The binder covers a surface made mostly of β-strands and their flanking loops on RPABC3, a subunit shared by eukaryotic RNA polymerases I, II and III. Aromatic and aliphatic side chains lie beside an exposed strand edge and a glycine-containing turn, with charged residues around them.

Target sequence: MGDTLLFEDIFTISQLDPDGKKFDKVSRIVAHSEQFDMDVLLDVNIDIYPLHKGEKFTLALASTLSLDGTMDDGTFDQSNRKSLADKYEYVMYGKVYKYADTESKGPPKVETYVSFGGLLMCLKGDPNNLNSLVLDQRVYLLMRKVG

The starting design is a minibinder of 94 residues: GLIIDVGLVMNLKGGVVALAVRIPLGKEDILFIPEPVNINDEDAEEELREEKEEIRELILEYGALAPDDKEVVEEALEDLEESYNIALREIRRR

Structure prediction before any mutation:
């Protein structure tokens, strides 16, 4: 895993679609982390991965799905290799497009925005927990439900 | 200007993949997610290729409406190929 895992925490879903649904197959979830006091707004394809209020899930961000630390290059074959994705249930691939400070008067927080083909994420928290994410970085989002 | 977001969604426990594209055009906000491809189907690779071509046609159609944004179209087509190749690898790993 080494330096390919950019972020991992457990979140609890507090709301689904707080502003209603725009797209039938997509829900926006609001969730809060247990360890790092983080908030996430995340669009999910609920047609293929149903989610409900009160559920807990692990959310991870990674720069590659490779478990041996190698980057995908032109020499990669299509053999049955193990993948980081095998440890999770739901995967999205996208790009970081915005990084912003919050306007609160309390301790500073940052907001990182990622688009997974138009399914959006806003991850808000302590800068020290989010500093591995940079603009235009391509990332995998990986999710699995927790008991 | 023209914005085209291309991505990939997979439920690997359920064995499905889907490409996605979003094109916000002023009042229109196109989000297209084809029917998910079952990675265990005999024709899964062909189905995924057909979905990629369908999205490619959408990108080109809406790109033609904004001829000054050719770099946006080129980048979106590259993102489509990258997302397609990621999904193809998951199909072939099975």
């Amino acid at each position: 895993m080494g330096d390919t895992l950019l972020f991992e925490d457990i979140f609890t879903i507090s709301q689904l679609d707080p502003d209603g649904k725009k797209f039938d197959k997509v829900s926006r979830i609001v969730a809060h982390s247990e360890q790092f006091d983080m908030d996430v707004l995340l669009d999910v394809n609920i047609d293929i991965y149903p989610l409900h209020k009160g559920e807990k899930f692990t959310l991870a961000l990674a720069s590659t799905l490779s478990l041996d630390g190698t980057m995908d290059d032109g020499t990669f074959d299509q053999s049955n290799r193990k993948s980081l994705a095998d440890k999770y249930e739901y995967v999205m691939y996208g790009k970081v497009y915005k990084y912003a400070d919050t306007e609160s008067k309390g301790p500073p927080k940052v907001e990182t925005y990622v688009s997974f083909g138009g399914l959006l994420m806003c991850l808000k928290g302590d800068p020290n927990n989010l500093n591995s994410l940079v603009l235009d970085q391509r990332v995998y989002l990986l999710m699995r439900k927790v008991g | 200007g023209l914005i085209i977001d291309v991505g990939l969604v997979m439920n690997l426990k359920g064995g499905v993949v889907a490409l996605a594209v979003r094109i916000p055009l002023g009042k229109e906000d196109i989000l297209f997610i084809p029917e998910p491809v079952n990675i265990n189907d005999e024709d899964a690779e062909e189905e995924l290729r057909e979905e990629k071509e369908e999205i490619r046609e959408l990108i080109l159609e809406y790109g033609a409406l904004a001829p000054d944004d050719k770099e946006v179209v080129e980048e979106a087509l590259e993102d489509l190929e990258e997302s397609y190749n990621i999904a193809l690898r998951e199909i072939r790993r099975r």

Nothing here is measured in a lab: the structures are computed, and each effect is judged by how a prediction model rates the interface.

At the outset, binder Leu8 and Met10, in the first strand, pair through their backbones with target Tyr93 and Val91. The binder's second and third strands lie near target Gly118, Lys22 and Phe23, while its second helix crosses target Tyr93 and forms salt bridges nearby.

The first step changes binder Asn11 to His in the first strand, and predicted affinity holds level. Asparagine hydrogen-bonds to the backbone of target Ile48, whereas histidine bonds to that of Glu89 and touches Ile48 and Tyr49. Neighbouring binder Leu12 loses its own backbone bond to Glu89, so the gains and losses may cancel. The starting sequence remains the working design.

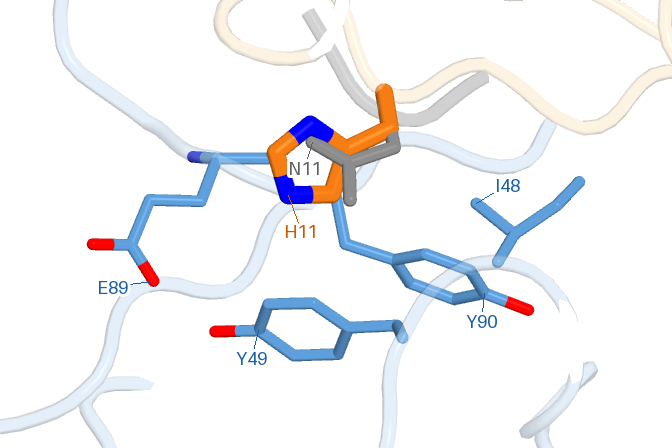
Binder Asn11 to His, with the old side chain in gray, the new one in orange, and target Ile48, Tyr49, Glu89 and Tyr90 in blue. Only one of the repeated predictions is pictured each time, with dashes for its possible hydrogen bonds; the description keeps to bonds found in a majority of the models.

Changing binder Asp79 to Glu, in the second helix, leaves predicted binding much the same. The longer acid keeps the salt bridge to target Arg138 and also reaches Lys95. An exposed ion pair may be worth little in competition with water, and the substitution is not kept.

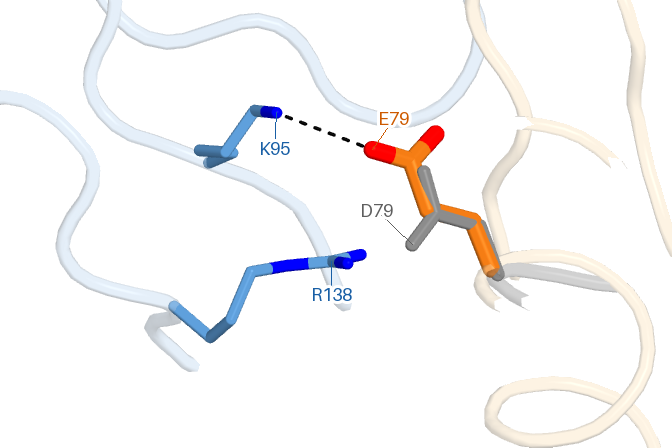
Binder Asp79 to Glu beside target Lys95 and Arg138.

With binder Arg22 to Phe in the second strand, predicted affinity is again essentially unchanged. The ring stays against target Gly118 and removes a positive charge near target Lys22, but gives up arginine's hydrogen bond to the Gly118 backbone. Relief from repulsion plausibly offsets the lost bond. Arginine stays.

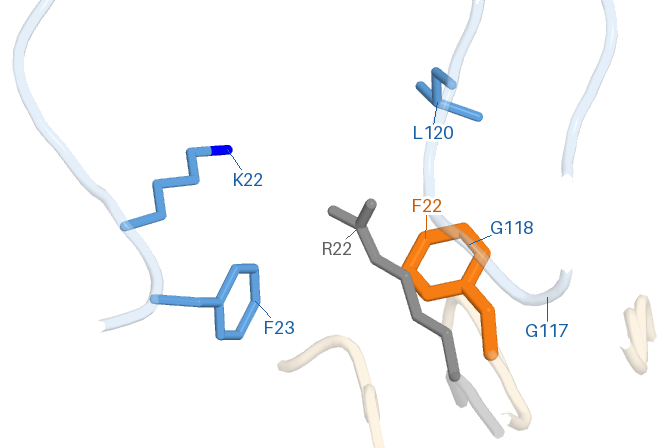
Binder Arg22 to Phe near target Lys22, Phe23 and Gly118.

The next step pairs binder Arg22 to Val with Ile33 to Pro, and predicted affinity falls. Valine rests against target Gly117 and Gly118 without a hydrogen bond. Proline, in a loop, gives up isoleucine's faint contact with target Lys25, Val26 and Asn45, and binder Leu31 leaves target Phe23. Since position 22 has already tolerated losing arginine, a loop constrained by proline is the likelier cause, though neither substitution is tested alone. Both are dropped.

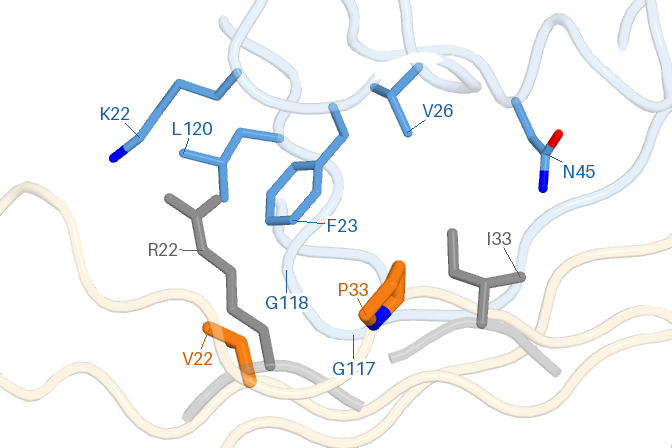
Binder Arg22 to Val and Ile33 to Pro, with target Phe23, Val26, Asn45 and Gly118.

Binder Leu8 to Glu, Asn11 to Val and Leu31 to Trp together make predicted binding weaker. In the third strand, tryptophan extends beyond target Phe23 to Val26, Gly118 and Leu119. However, valine cannot make asparagine's hydrogen bond to target Ile48, and glutamate, while preserving the backbone pairing, brings a charge to the strand beside target Tyr93. Binder Glu82 also loses its bridge to target Arg138. These costs may outweigh the larger ring's contacts, and the set is discarded.

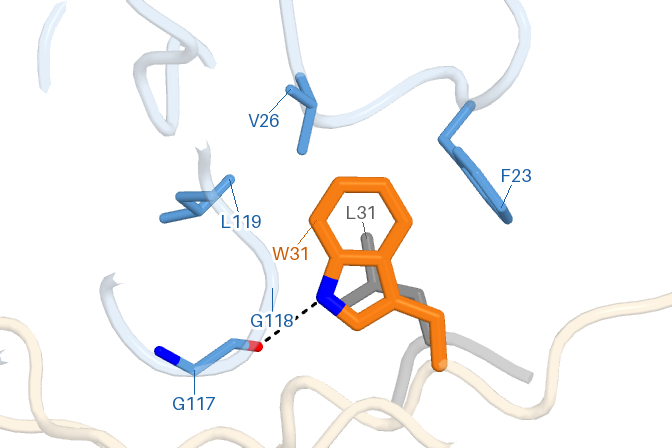
Binder Leu31 to Trp among target Phe23, Val26, Gly118 and Leu119.

When binder Val6 to Thr, Gly7 to Gln and Ile86 to Tyr are combined, predicted affinity falls sharply. Threonine adds a hydrogen bond to the backbone of target Gly117, and tyrosine meets target Tyr93 and Tyr140 as isoleucine does. Elsewhere, binder Leu12 loses its backbone bond to target Glu89, and binder Asp29 parts from target Lys22. Glutamine itself makes little contact, but a side chain in place of glycine could disturb the seating of the first strand. None is carried forward.

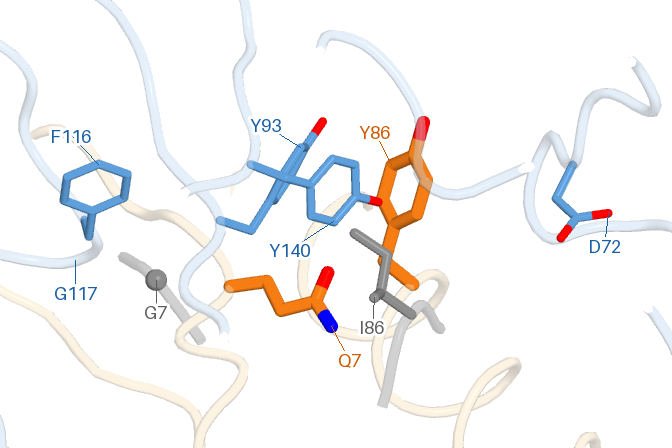
Binder Ile86 to Tyr and Gly7 to Gln, with target Tyr93, Phe116, Gly117 and Tyr140.

Binder Arg22 to Glu, Asp29 to Asn and Leu31 to Ala have no clear net effect on predicted binding. Both the repulsion and the salt bridge involving target Lys22 disappear, while alanine still reaches target Phe23. Binder residues 21 and 22 gain backbone bonds to target Gly117, which may compensate for what is lost. The working design stays as it is.

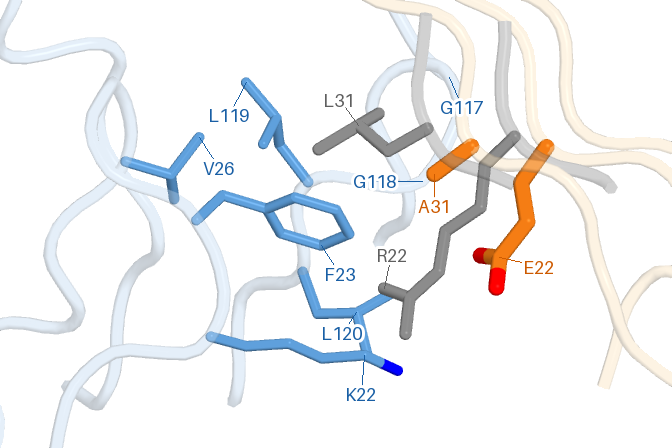
Binder Arg22 to Glu and Leu31 to Ala near target Lys22, Phe23 and Gly117.

The next step brings binder Asp5 to Phe, Ile33 to Met and Arg94 to Ala, and predicted affinity rises. In the first strand, aspartate's hydrogen bond to target Ser115 gives way to a ring lying across Tyr97, Ser115, Gly117 and Gly118. Glycines leave the backbone exposed, which can suit a flat aromatic group. Methionine settles against target Val26, which isoleucine only grazes, while position 94 makes no lasting contact in either form. The new nonpolar contacts probably explain the gain, though their shares cannot be separated. All three substitutions enter the working design.

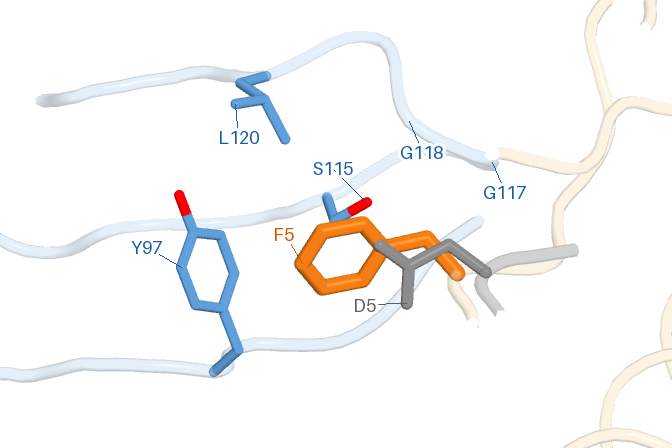
Binder Asp5 to Phe with target Tyr97, Ser115, Gly117, Gly118 and Leu120.

Binder Leu12 to Met, in the loop after the first strand, makes predicted binding stronger. Leucine only brushes target Ala85 and Glu89 in the working design. Methionine lies against Ala85, Tyr88, Glu89 and Val91 and makes a backbone hydrogen bond to Glu89. Its flexible, unbranched chain appears to fit where leucine's fork does not. This gain belongs to a single substitution, which is kept.

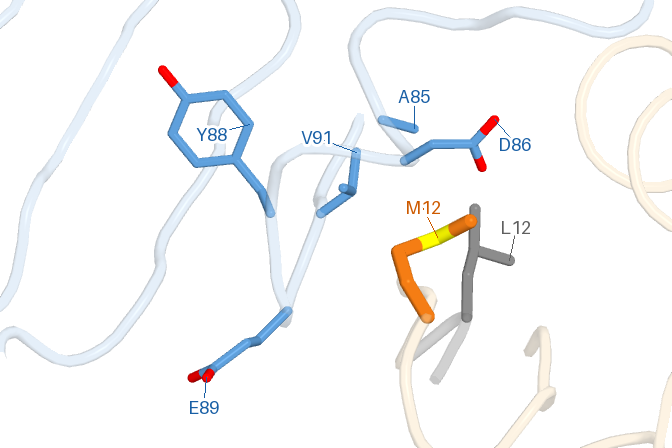
Binder Leu12 to Met among target Ala85, Tyr88, Glu89 and Val91.

Tried alone, binder Val6 to Thr leaves predicted affinity about where it was. Either side chain just skims target Gly117, and although binder Glu82 loses its polar links to target Tyr93 and Arg138, no clear penalty follows. This suggests that the earlier sharp fall owes more to binder Gln7 or Tyr86, allowing for the changed background. Valine is retained.

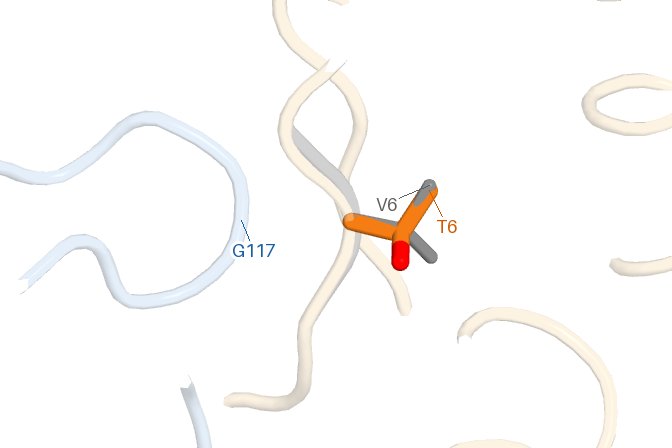
Binder Val6 to Thr beside target Gly117.

With binder Phe5 to Tyr and Met33 to Tyr, predicted binding is weaker. Tyr5 keeps most of phenylalanine's contacts but misses target Leu120, which the working design now reaches. Tyr33 touches target Leu119 as well as Val26, yet binder Arg22 slips from target Phe23. The added hydroxyl at position 5 or the bulk at 33 could be responsible, and neither is adopted.

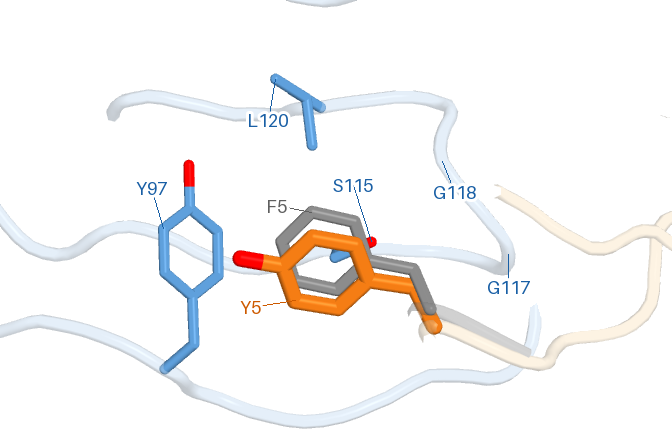
Binder Phe5 to Tyr with target Tyr97, Ser115, Gly118 and Leu120.

Changing binder Asp79 to Leu makes little difference to predicted affinity. Aspartate by now forms salt bridges with target Lys95 and Arg138, and leucine replaces them with nonpolar contact to those residues and Tyr93. The hydrocarbon stems of lysine and arginine may make this an even trade. Aspartate stays.

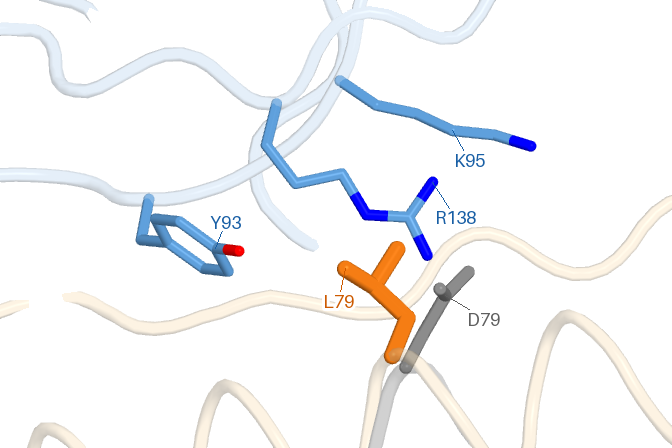
Binder Asp79 to Leu beside target Tyr93, Lys95 and Arg138.

Binder Glu75 to Gln, Glu82 to Trp and Ala94 to Trp also leave predicted binding level. Trp82 spreads over target Asp72, Gly74, Phe76, Tyr93 and Arg138, but sacrifices glutamate's hydrogen bond and salt bridge. Gln75 loses the bridge to target Lys95, binder Glu78 picks one up with Arg138, and Trp94 finds no stable partner. Broader coverage seems only to replace the polar contacts, so the set is left out.

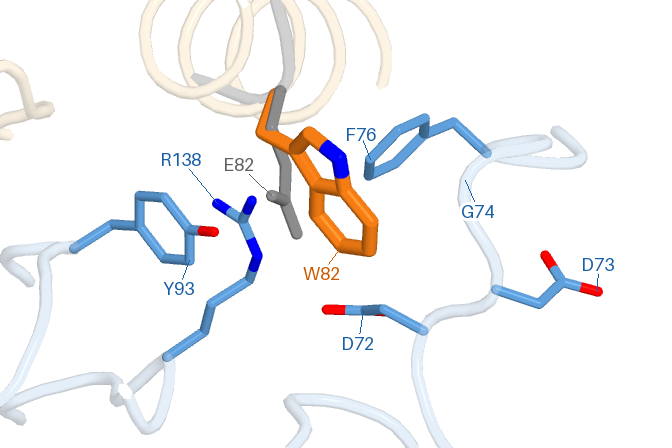
Binder Glu82 to Trp among target Asp72, Phe76, Tyr93 and Arg138.

The next step combines binder Leu8 to Ile, Glu82 to Val and Arg93 to Lys, and predicted affinity falls. Isoleucine preserves leucine's contacts with target Tyr93. Valine touches target Phe76 and Tyr93 but cannot make glutamate's polar links, and lysine keeps the bridge to target Asp86 while losing the hydrogen bond to the Arg81 backbone. Binder Glu90 also comes close to Asp86, a like charge. Because the links from Glu82 have been lost before without penalty, the changes near the helix end are plausible contributors. The working design is unchanged.

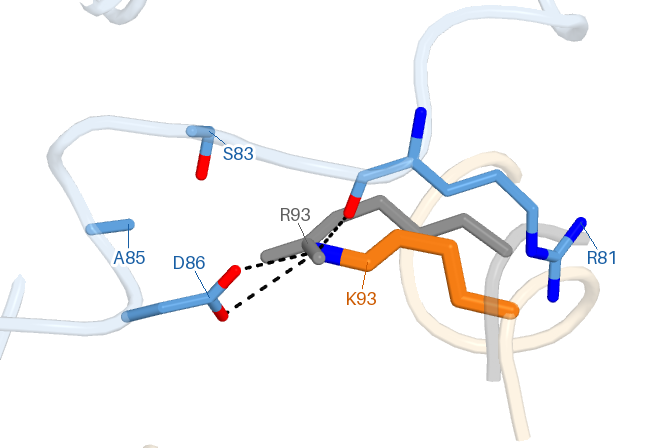
Binder Arg93 to Lys near target Arg81, Ser83 and Asp86.

With binder Ala18 to Gln and Ala20 to Thr, both in the second strand, predicted binding is stronger. Glutamine hydrogen-bonds to target Asn45 from a position where alanine has no regular partner. Threonine keeps alanine's contact with target Gly117 and adds hydrogen bonds to the backbone of Phe116 and Gly117. Binder Met33 also reaches Asn45. These additions appear to outweigh losses elsewhere, including the bridge from binder Glu35 to target Lys25, and the pair joins the working design.

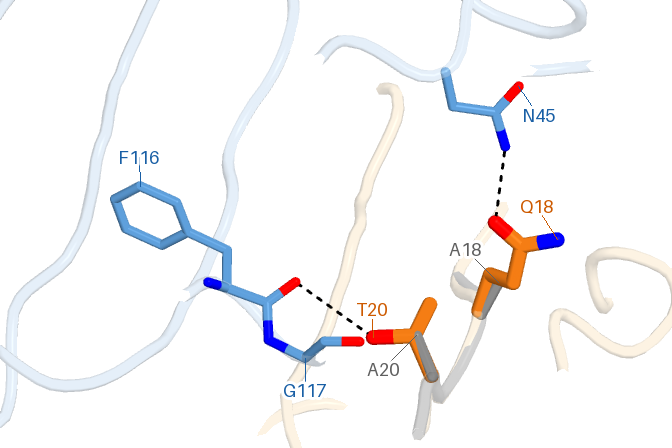
Binder Ala20 to Thr and Ala18 to Gln, with target Asn45, Phe116 and Gly117.

Binder Phe5 to Asp, Met12 to Leu and Leu31 to Asn come next, and predicted affinity falls. Aspartate regains its bond to target Ser115 but leaves Tyr97, Gly118 and Leu120, while leucine no longer reaches target Tyr88 or Val91. Asparagine still touches target Phe23, although binder Arg22 loses its bond to Gly118. The result fits the earlier gains involving positions 5 and 12, without excluding a cost at 31. These substitutions are set aside.

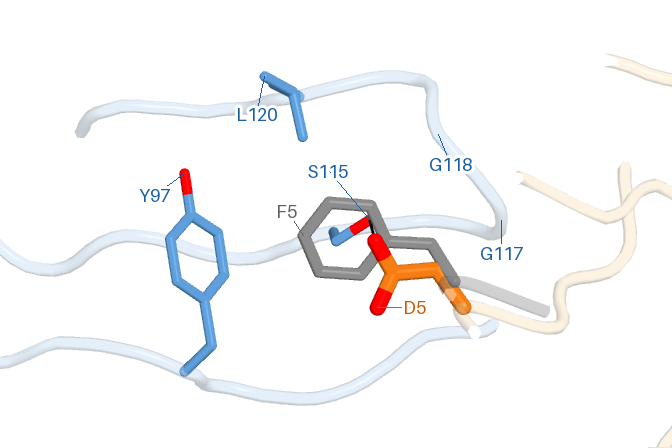
Binder Phe5 to Asp with target Tyr97, Ser115, Gly117 and Leu120.

After binder Lys13 to His, Glu75 to Asp and Asp79 to Asn, predicted binding is about the same. Histidine, in a loop, sits more firmly against target Glu89 than lysine does. Asp75 falls short of target Lys95, and Asn79 exchanges its salt bridges for a hydrogen bond to Arg138. Those ion pairs again seem dispensable, perhaps partly because losing Glu75 also eases repulsion from target Asp136. The set is not kept.

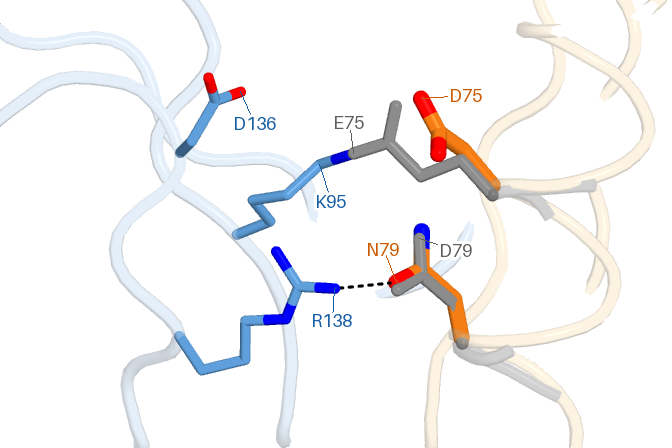
Binder Asp79 to Asn and Glu75 to Asp near target Lys95, Asp136 and Arg138.

The best design overall carries Asp5 to Phe, Leu12 to Met, Ala18 to Gln, Ala20 to Thr, Ile33 to Met and Arg94 to Ala. Its predicted binding is far stronger than that of the starting design, and its interface is modelled with confidence.

Its sequence is: GLIIFVGLVMNMKGGVVQLTVRIPLGKEDILFMPEPVNINDEDAEEELREEKEEIRELILEYGALAPDDKEVVEEALEDLEESYNIALREIRRA

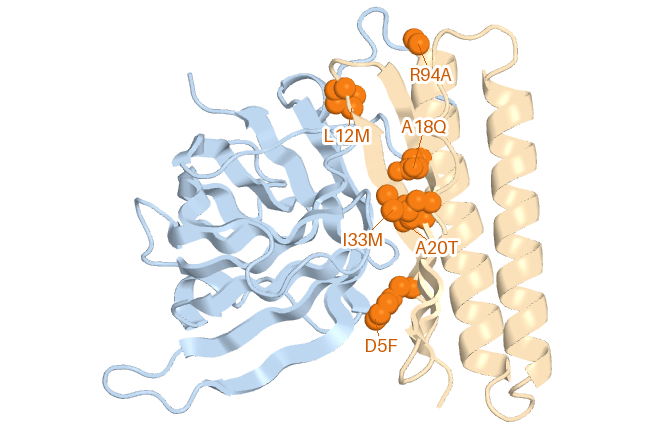
The whole final complex, with the target in pale blue, the binder in pale orange and side chains that differ from the start as orange spheres.

The predictions favor a binder whose first strand pairs with target Val91 and Tyr93 and has a well-fitted nonpolar side chain at each end. Methionine at binder position 12, against target Ala85, Tyr88 and Val91, has the most direct support. Phenylalanine at 5, over target Tyr97 and the glycine turn, and methionine at 33, against target Val26, are favored as part of a group. On the binder's second strand, the predictions prefer hydrogen-bonding side chains, judged as a pair: Gln18 for target Asn45 and Thr20 for the backbone of target Phe116 and Gly117.

The binder's second helix covers target Tyr93 and Tyr140, but extra salt bridges or bulk along it bring no predicted gain. Binder positions 75 and 79 accept varied side chains, as does 22 in the second strand. The substitutions to avoid are less certain, because each appears only in combination. The predictions argue most strongly against replacing binder Gly7 and Ile86 together with larger residues. They also suggest caution with a charge at 8, proline at 33, tyrosines at 5 and 33, and giving up binder Arg93 along with Glu82.